Mutating a nanobody against an EthD domain-containing protein

The starting design is a 114-residue nanobody that sits against a mostly helical, glutamate-rich surface of an EthD domain-containing protein from a Gammaproteobacteria bacterium. All structures and binding outcomes here are computed, and none has been measured. Numbering runs sequentially along each chain and follows no antibody scheme.

Target: MLGFAHGQMVTGRHSSRQDMSMIRYINCIRKRADISIEEFREYWCGAEYRELLDRVAGYYQATRYSRNLTLRVEMGDRLISDRGMDEPYDGTLEFYWESARQLATLYDSEEAKALAEQLNKYQGEFIDIARSTAFFTENEAE

Starting design: QVQLVESGGGLVQAEGSLRLSCLVSGDIDDDYRLGWYRQAPGKQREFVARISSSGYTSYADSVRGRFTISKDNSKKTLYLQMGSLQPEDTAVYYCRLSGSGRYWGQGTQVTVSS

Predicted starting complex, target first:
Amino acid sequence: MLGFAHGQMVTGRHSSRQDMSMIRYINCIRKRADISIEEFREYWCGAEYRELLDRVAGYYQATRYSRNLTLRVEMGDRLISDRGMDEPYDGTLEFYWESARQLATLYDSEEAKALAEQLNKYQGEFIDIARSTAFFTENEAE
Amino acid sequence: QVQLVESGGGLVQAEGSLRLSCLVSGDIDDDYRLGWYRQAPGKQREFVARISSSGYTSYADSVRGRFTISKDNSKKTLYLQMGSLQPEDTAVYYCRLSGSGRYWGQGTQVTVSS
Repeated sequence: MLGFAHGQMVTGRHSSRQDMSMIRYINCIRKRADISIEEFREYWCGAEYRELLDRVAGYYQATRYSRNLTLRVEMGDRLISDRGMDEPYDGTLEFYWESARQLATLYDSEEAKALAEQLNKYQGEFIDIARSTAFFTENEAE
Repeated sequence: QVQLVESGGGLVQAEGSLRLSCLVSGDIDDDYRLGWYRQAPGKQREFVARISSSGYTSYADSVRGRFTISKDNSKKTLYLQMGSLQPEDTAVYYCRLSGSGRYWGQGTQVTVSS
């Protein structure tokens, strides 16, 4: 099962600030071991992925999404090593909403299934899905 | 079962051109990617170019502007038009199909002489 889940998500507190996103889907990505970082970036940054993500975001009525690559710098590597932390992810895919109200309903459709299949196939070309993870978050109101 | 058969490799002089073909046989999905990879002696296989079933293309930086990937759906054939060839393009070139399954061809040798 891929895509968004209703699960434990509840109606989040709405911020009084205009334009703030309250709900986020975060997909933490690990690159497949059998491809180069160059090939990974061609998939990650490519127009095909953008077109697919635009359709997913449009269907789920996300206010926006972002694709972020892990910045590999000496300080980051040292922080991980010094603290005995796990290998960092290679990037994140994030979708944003003001509210999760419609997500469960939108997920329960034939279109959602088709989009999930397309996304899973595409991501499987360059992402190690079994070593990647995803979850929803809610911003705390200030 | 899916099979990929490359052809068109050979010996060519530097600055020359060559067109590789890959015949795809068998039953494949509507949602696939076809690509070319190459492997020079003593090196790891590397990505060259890819085209999706919808026509999106991607290229490795080392070949961008010199190589063109294309496909002919009616002939079930993938092409790689290689121009401005240099000795460092010498390698075995492999056709790859991915989607519901992953398949490789047997490869075709391209040798670029100075």

Binder Arg33, Arg50, Arg64 and Arg96 form salt bridges with target Glu48, Glu39, Glu42 and Glu125, respectively, while binder Asp29 pairs with target Lys121. The binder's framework residues Tyr37 and Phe47 lie against target Glu39. Some charges are mismatched: binder Arg96 and Arg102 are near target Arg32, binder Asp31 is near target Glu48, and binder Asp61 is near target Glu38 and Glu42.

Round 1 makes Ser52→Arg and Tyr56→Arg in CDR2, and predicted binding is much weaker. Binder Ser52 only grazes target Glu48, while Tyr56 rests against target Ala47 and Glu48. The variant has no reliable pose, so its contacts are unknown. Added positive charge may be a poor exchange for the ring's packing, even on an acidic surface.

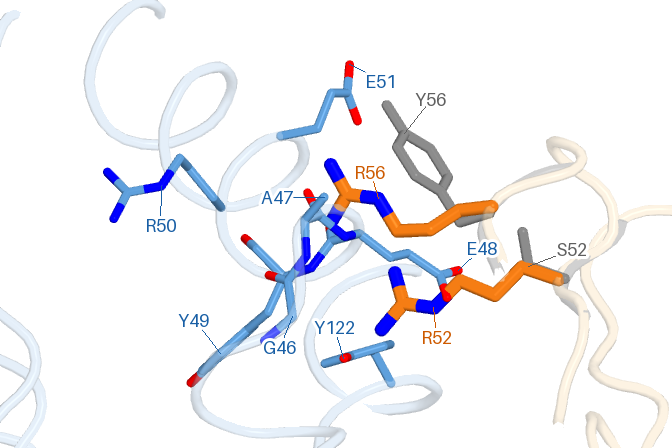
Ser52→Arg and Tyr56→Arg overlaid on the earlier pose near target Ala47, Glu48 and Glu51, with old side chains gray, new ones orange and target residues blue. Each close-up shows one of several predicted models, with close polar atoms joined by dashes; some don't hold up in repeat predictions, and the text doesn't count them.

Round 2 pairs Ser52→Tyr with Gly99→Lys in CDR3, giving a far poorer predicted binder. Binder Gly99 lightly touches target Lys121 and Glu125, and the variant cannot be placed with confidence. A lysine here might be repelled by target Lys121, or either large side chain might lack room.

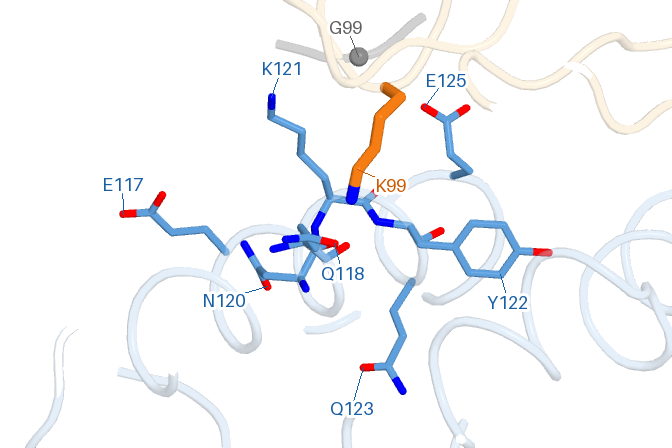
Gly99→Lys overlaid on the earlier pose near target Lys121, Tyr122 and Glu125.

Round 3 tries Ser98→Tyr and Arg102→Asp in CDR3. Predicted binding is sharply reduced. Binder Ser98 hydrogen-bonds to target Glu125, and Arg102 to the backbone of target Gly124. Both bonds could be lost, but without a dependable new pose the cause stays open.

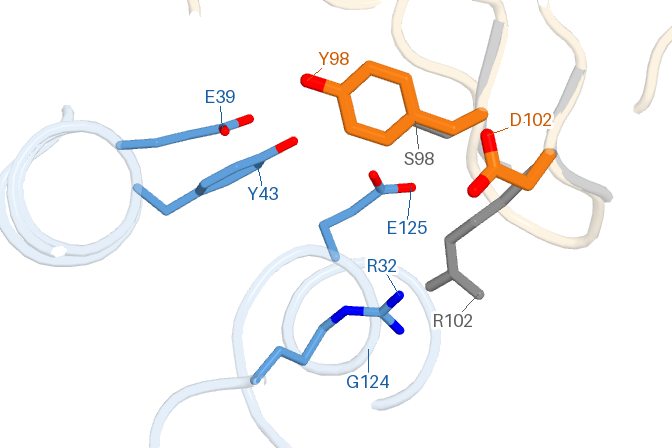
Ser98→Tyr and Arg102→Asp overlaid on the earlier pose near target Arg32, Gly124 and Glu125.

Round 4 makes Arg50→Trp and Tyr59→Arg in CDR2, and predicted binding is far weaker. Binder Arg50 pairs with target Glu39 and leans on target Tyr43, whereas Tyr59 only brushes target Glu42. No clear pose emerges. Tryptophan cannot supply the salt bridge, which makes it the likelier cause.

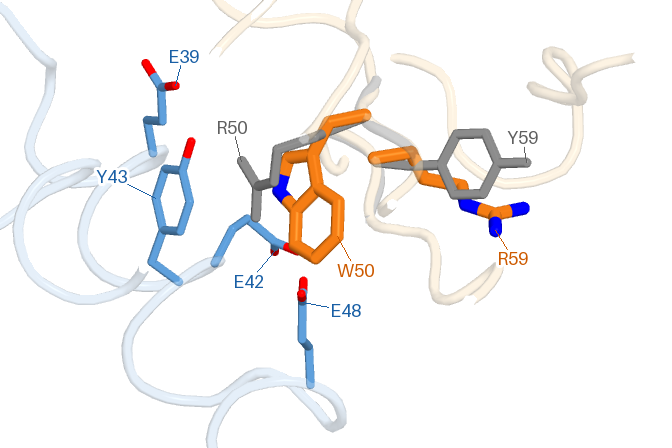
Arg50→Trp and Tyr59→Arg overlaid on the earlier pose near target Glu39, Glu42 and Tyr43.

Round 5 combines Tyr56→Arg with Arg102→Phe and yields a much poorer predicted binder, with an uncertain pose. Phenylalanine removes a positive charge beside target Arg32, but its side chain cannot hydrogen-bond to target Gly124. Losing the binder's Tyr56 ring may also outweigh any relief. The starting design remains the running best.

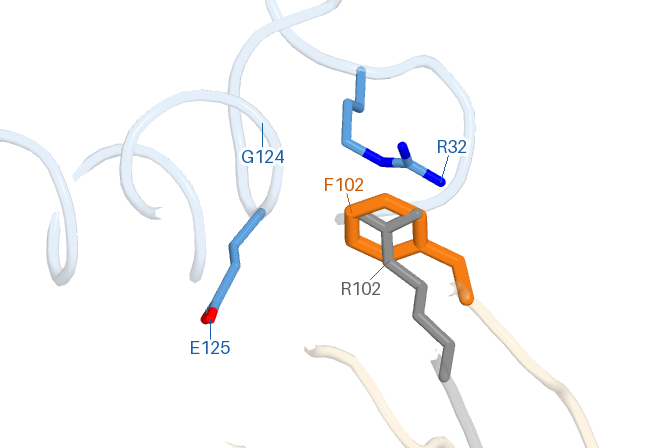
Arg102→Phe with target Arg32, Gly124 and Glu125.

Round 6 combines Tyr59→Arg with Arg102→Asp and yields a better predicted binder. Binder Arg59 makes no lasting target contact. Asp102 gives up the bond to target Gly124 and lightly touches target Arg32, now as an opposite charge. Elsewhere, binder Asp31 gains a backbone hydrogen bond to target Lys121, and binder Arg33 gains a salt bridge to target Glu125.

Relief of repulsion is a plausible explanation, although neither mutation is tested alone. Each has already appeared in a much weaker variant, which casts suspicion on their earlier partners, Ser98→Tyr and Arg50→Trp. Both mutations enter the running best.

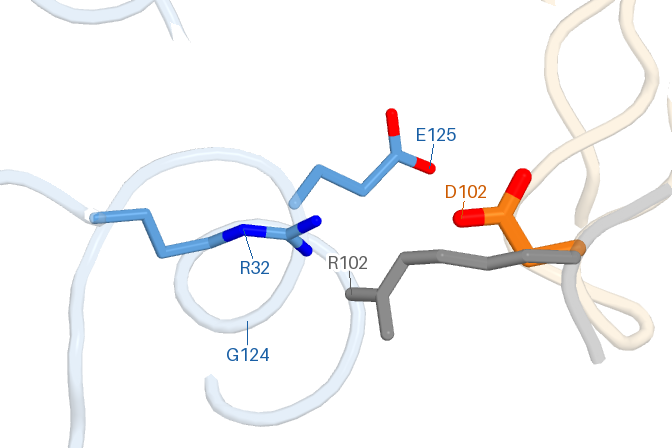
Arg102→Asp with target Arg32, Gly124 and Glu125.

Round 7 introduces Tyr56→Asn and, in CDR3, Arg96→Val. Predicted binding is greatly reduced. In the running best, binder Tyr56 lies across target Ala47, Glu48 and Glu51, while Arg96 stays near target Arg32 without its original salt bridge. The new pose is unresolved, but asparagine may be too small to cover the ring's patch.

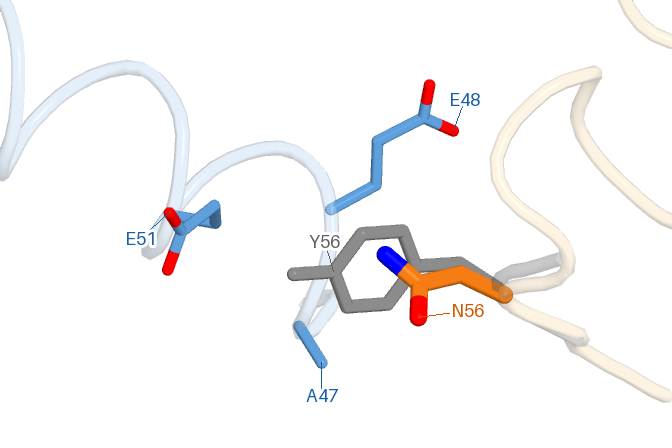
Tyr56→Asn overlaid on the earlier pose near target Ala47, Glu48 and Glu51.

Round 8 tests Tyr56→His and Arg96→His, and predicted binding is again much weaker, with no trustworthy pose. Histidine's smaller, more polar ring may fit the target helix less well than tyrosine's. Alternatively, binder Arg96 may matter in a way that its contacts do not reveal.

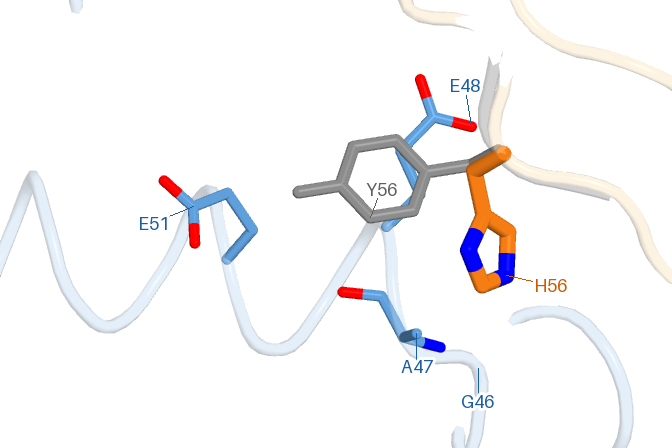
Tyr56→His overlaid on the earlier pose near target Gly46, Ala47, Glu48 and Glu51.

Round 9 makes Arg96→Asp and Ser98→His, producing a far poorer predicted binder whose placement is uncertain. Aspartate could complement target Arg32, but it could also repel target Glu125. Histidine may be too bulky to preserve the serine's hydrogen bond to that glutamate.

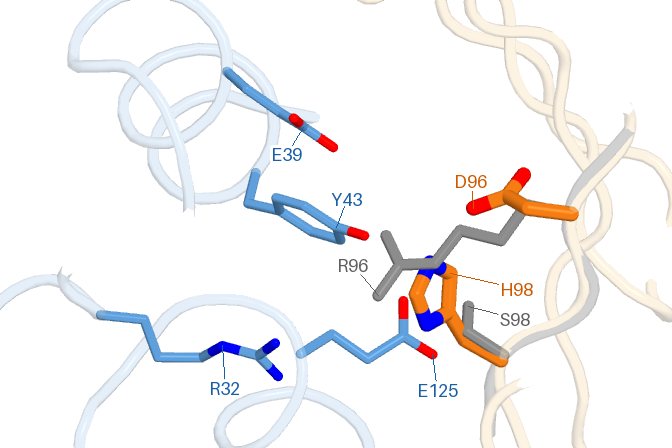
Arg96→Asp and Ser98→His overlaid on the earlier pose near target Arg32, Tyr43 and Glu125.

Round 10 brings Arg33→Pro in CDR1 together with Arg96→Glu, and predicted binding is steeply reduced. Binder Arg33 bridges target Glu48 and Glu125 and rests against target Tyr122. No reliable pose is found for the variant. Proline has neither the charge nor the reach for that role and may distort the backbone, while the new glutamate adds acid near an acidic surface.

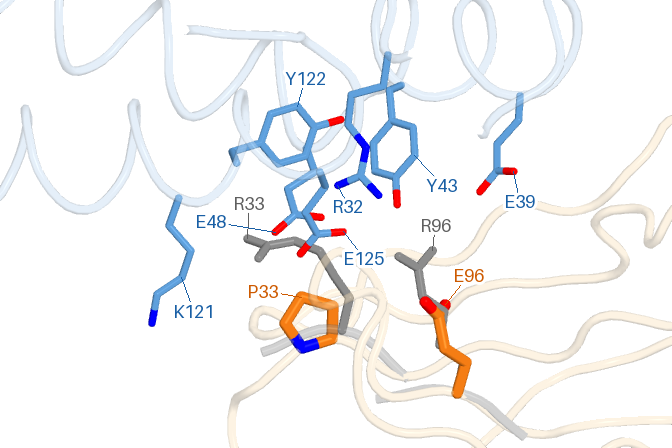
Arg33→Pro and Arg96→Glu overlaid on the earlier pose near target Arg32, Glu48, Tyr122 and Glu125.

Round 11 makes the reversion Arg59→Tyr along with Ser98→Thr, and predicted binding is stronger. Binder Tyr59 regains its faint contact with target Glu42, and Thr98 keeps the hydrogen bond to target Glu125. These small contact changes do not clearly explain the gain. Threonine's extra methyl group may steady its hydroxyl, but the restored tyrosine could also contribute. Both mutations are carried into the running best.

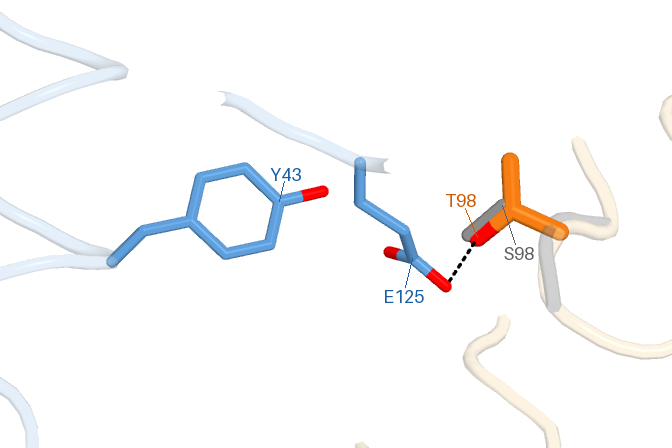
Ser98→Thr with target Tyr43 and Glu125.

Round 12 tries Arg96→Glu and Thr98→Ala. The result is a much poorer predicted binder with no settled pose. Alanine lacks the hydroxyl that bonds to target Glu125, and binder Glu96 may repel that same residue, whatever it gains near target Arg32.

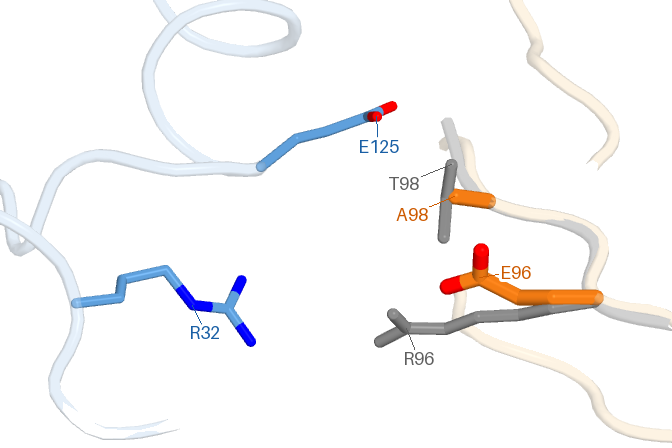
Arg96→Glu and Thr98→Ala overlaid on the earlier pose near target Arg32 and Glu125.

Round 13 pairs Arg33→Ser with Ser58→Asp in CDR2, and predicted binding is far weaker. Serine is too short to span target Glu48 and Glu125 and carries no charge. Binder Ser58 sits against target Glu42, where aspartate would bring like charges together. Either could account for the loss, though the new contacts cannot be read.

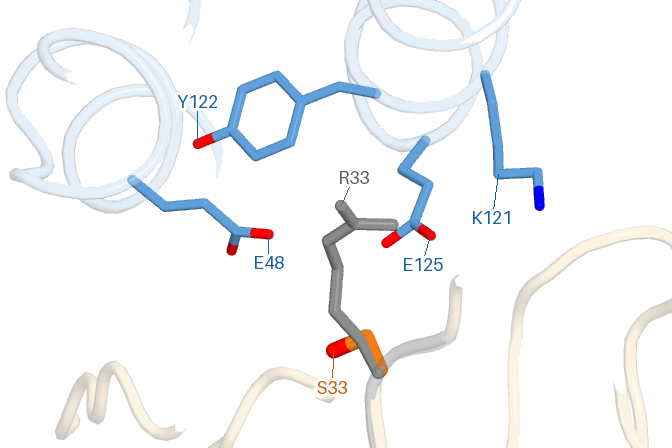
Arg33→Ser overlaid on the earlier pose near target Glu48, Tyr122 and Glu125.

Round 14 tests Arg33→Lys and Tyr59→His. Predicted binding is greatly reduced, and the pose is doubtful. Lysine keeps the charge but lacks arginine's broad, flat guanidinium group, which may be needed to engage target Glu48 and Glu125 while lying against target Tyr122.

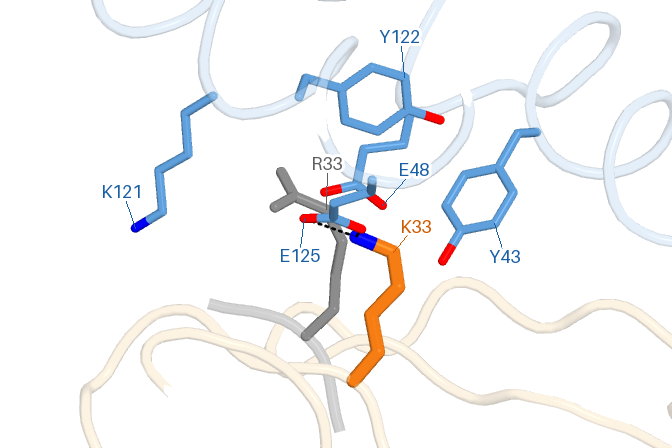
Arg33→Lys with target Tyr43, Glu48, Tyr122 and Glu125.

Round 15 repeats Arg33→Lys with Tyr59→Val, and this too is a far poorer predicted binder without a dependable pose. The shared lysine is the simpler explanation, since binder Tyr59 hardly meets the target. Both lysine variants also remove that tyrosine, however, so a structural role for it cannot be excluded.

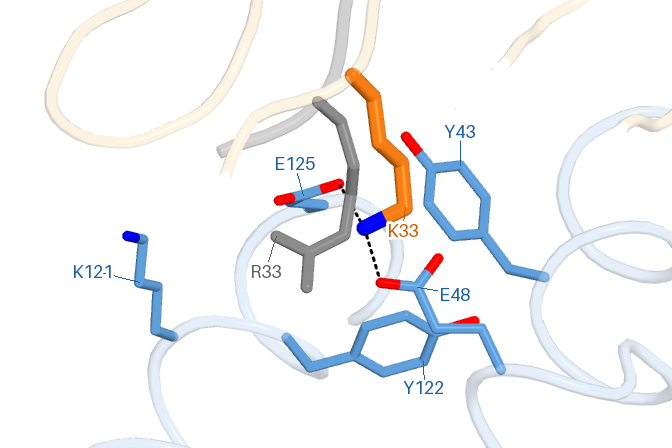
Arg33→Lys with target Glu48, Lys121, Tyr122 and Glu125.

The overall best is the design from round 11, which differs from the start only by Ser98→Thr and Arg102→Asp. It is a far better predicted binder than the starting design, and its interface is modelled with moderate confidence.

Final design: QVQLVESGGGLVQAEGSLRLSCLVSGDIDDDYRLGWYRQAPGKQREFVARISSSGYTSYADSVRGRFTISKDNSKKTLYLQMGSLQPEDTAVYYCRLTGSGDYWGQGTQVTVSS

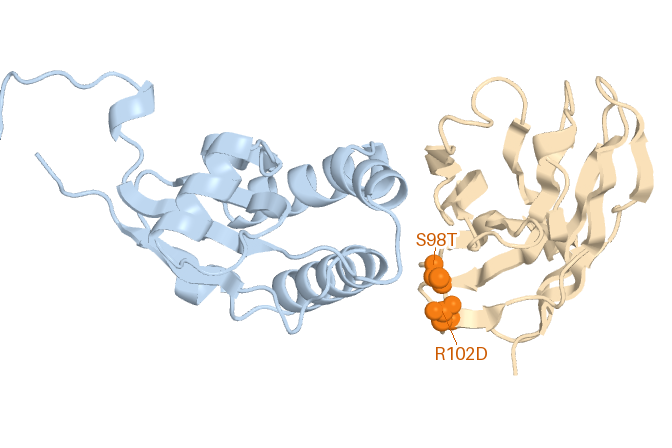
The whole final complex, with the target pale blue, the binder pale orange and the side chains changed by Ser98→Thr and Arg102→Asp as orange spheres.

Against this target, the predictions favor precisely placed arginines: binder Arg33 between target Glu48 and Glu125, Arg50 at target Glu39 and Tyr43, and Arg64 at target Glu42. Aromatic side chains supply packing, with binder Tyr56 over target Ala47, Glu48 and Glu51, and binder Tyr37 and Phe47 against target Glu39. The binder's acidic Asp29 and Asp31 pair with target Lys121. In CDR3, the favored combination is a small hydroxyl side chain at 98 for target Glu125, glycine at 99 making backbone hydrogen bonds to target Lys121 and Glu125, and aspartate at 102 near target Arg32.

The predictions argue against replacing binder Arg33, even with lysine, and against giving up Arg50, Tyr56 or Arg96, despite the like charge beside Arg96. They also disfavor bulky side chains at binder positions 52, 98 and 99, and an acid at 58. Because every mutation is tested with a partner, these preferences for individual positions remain inferences.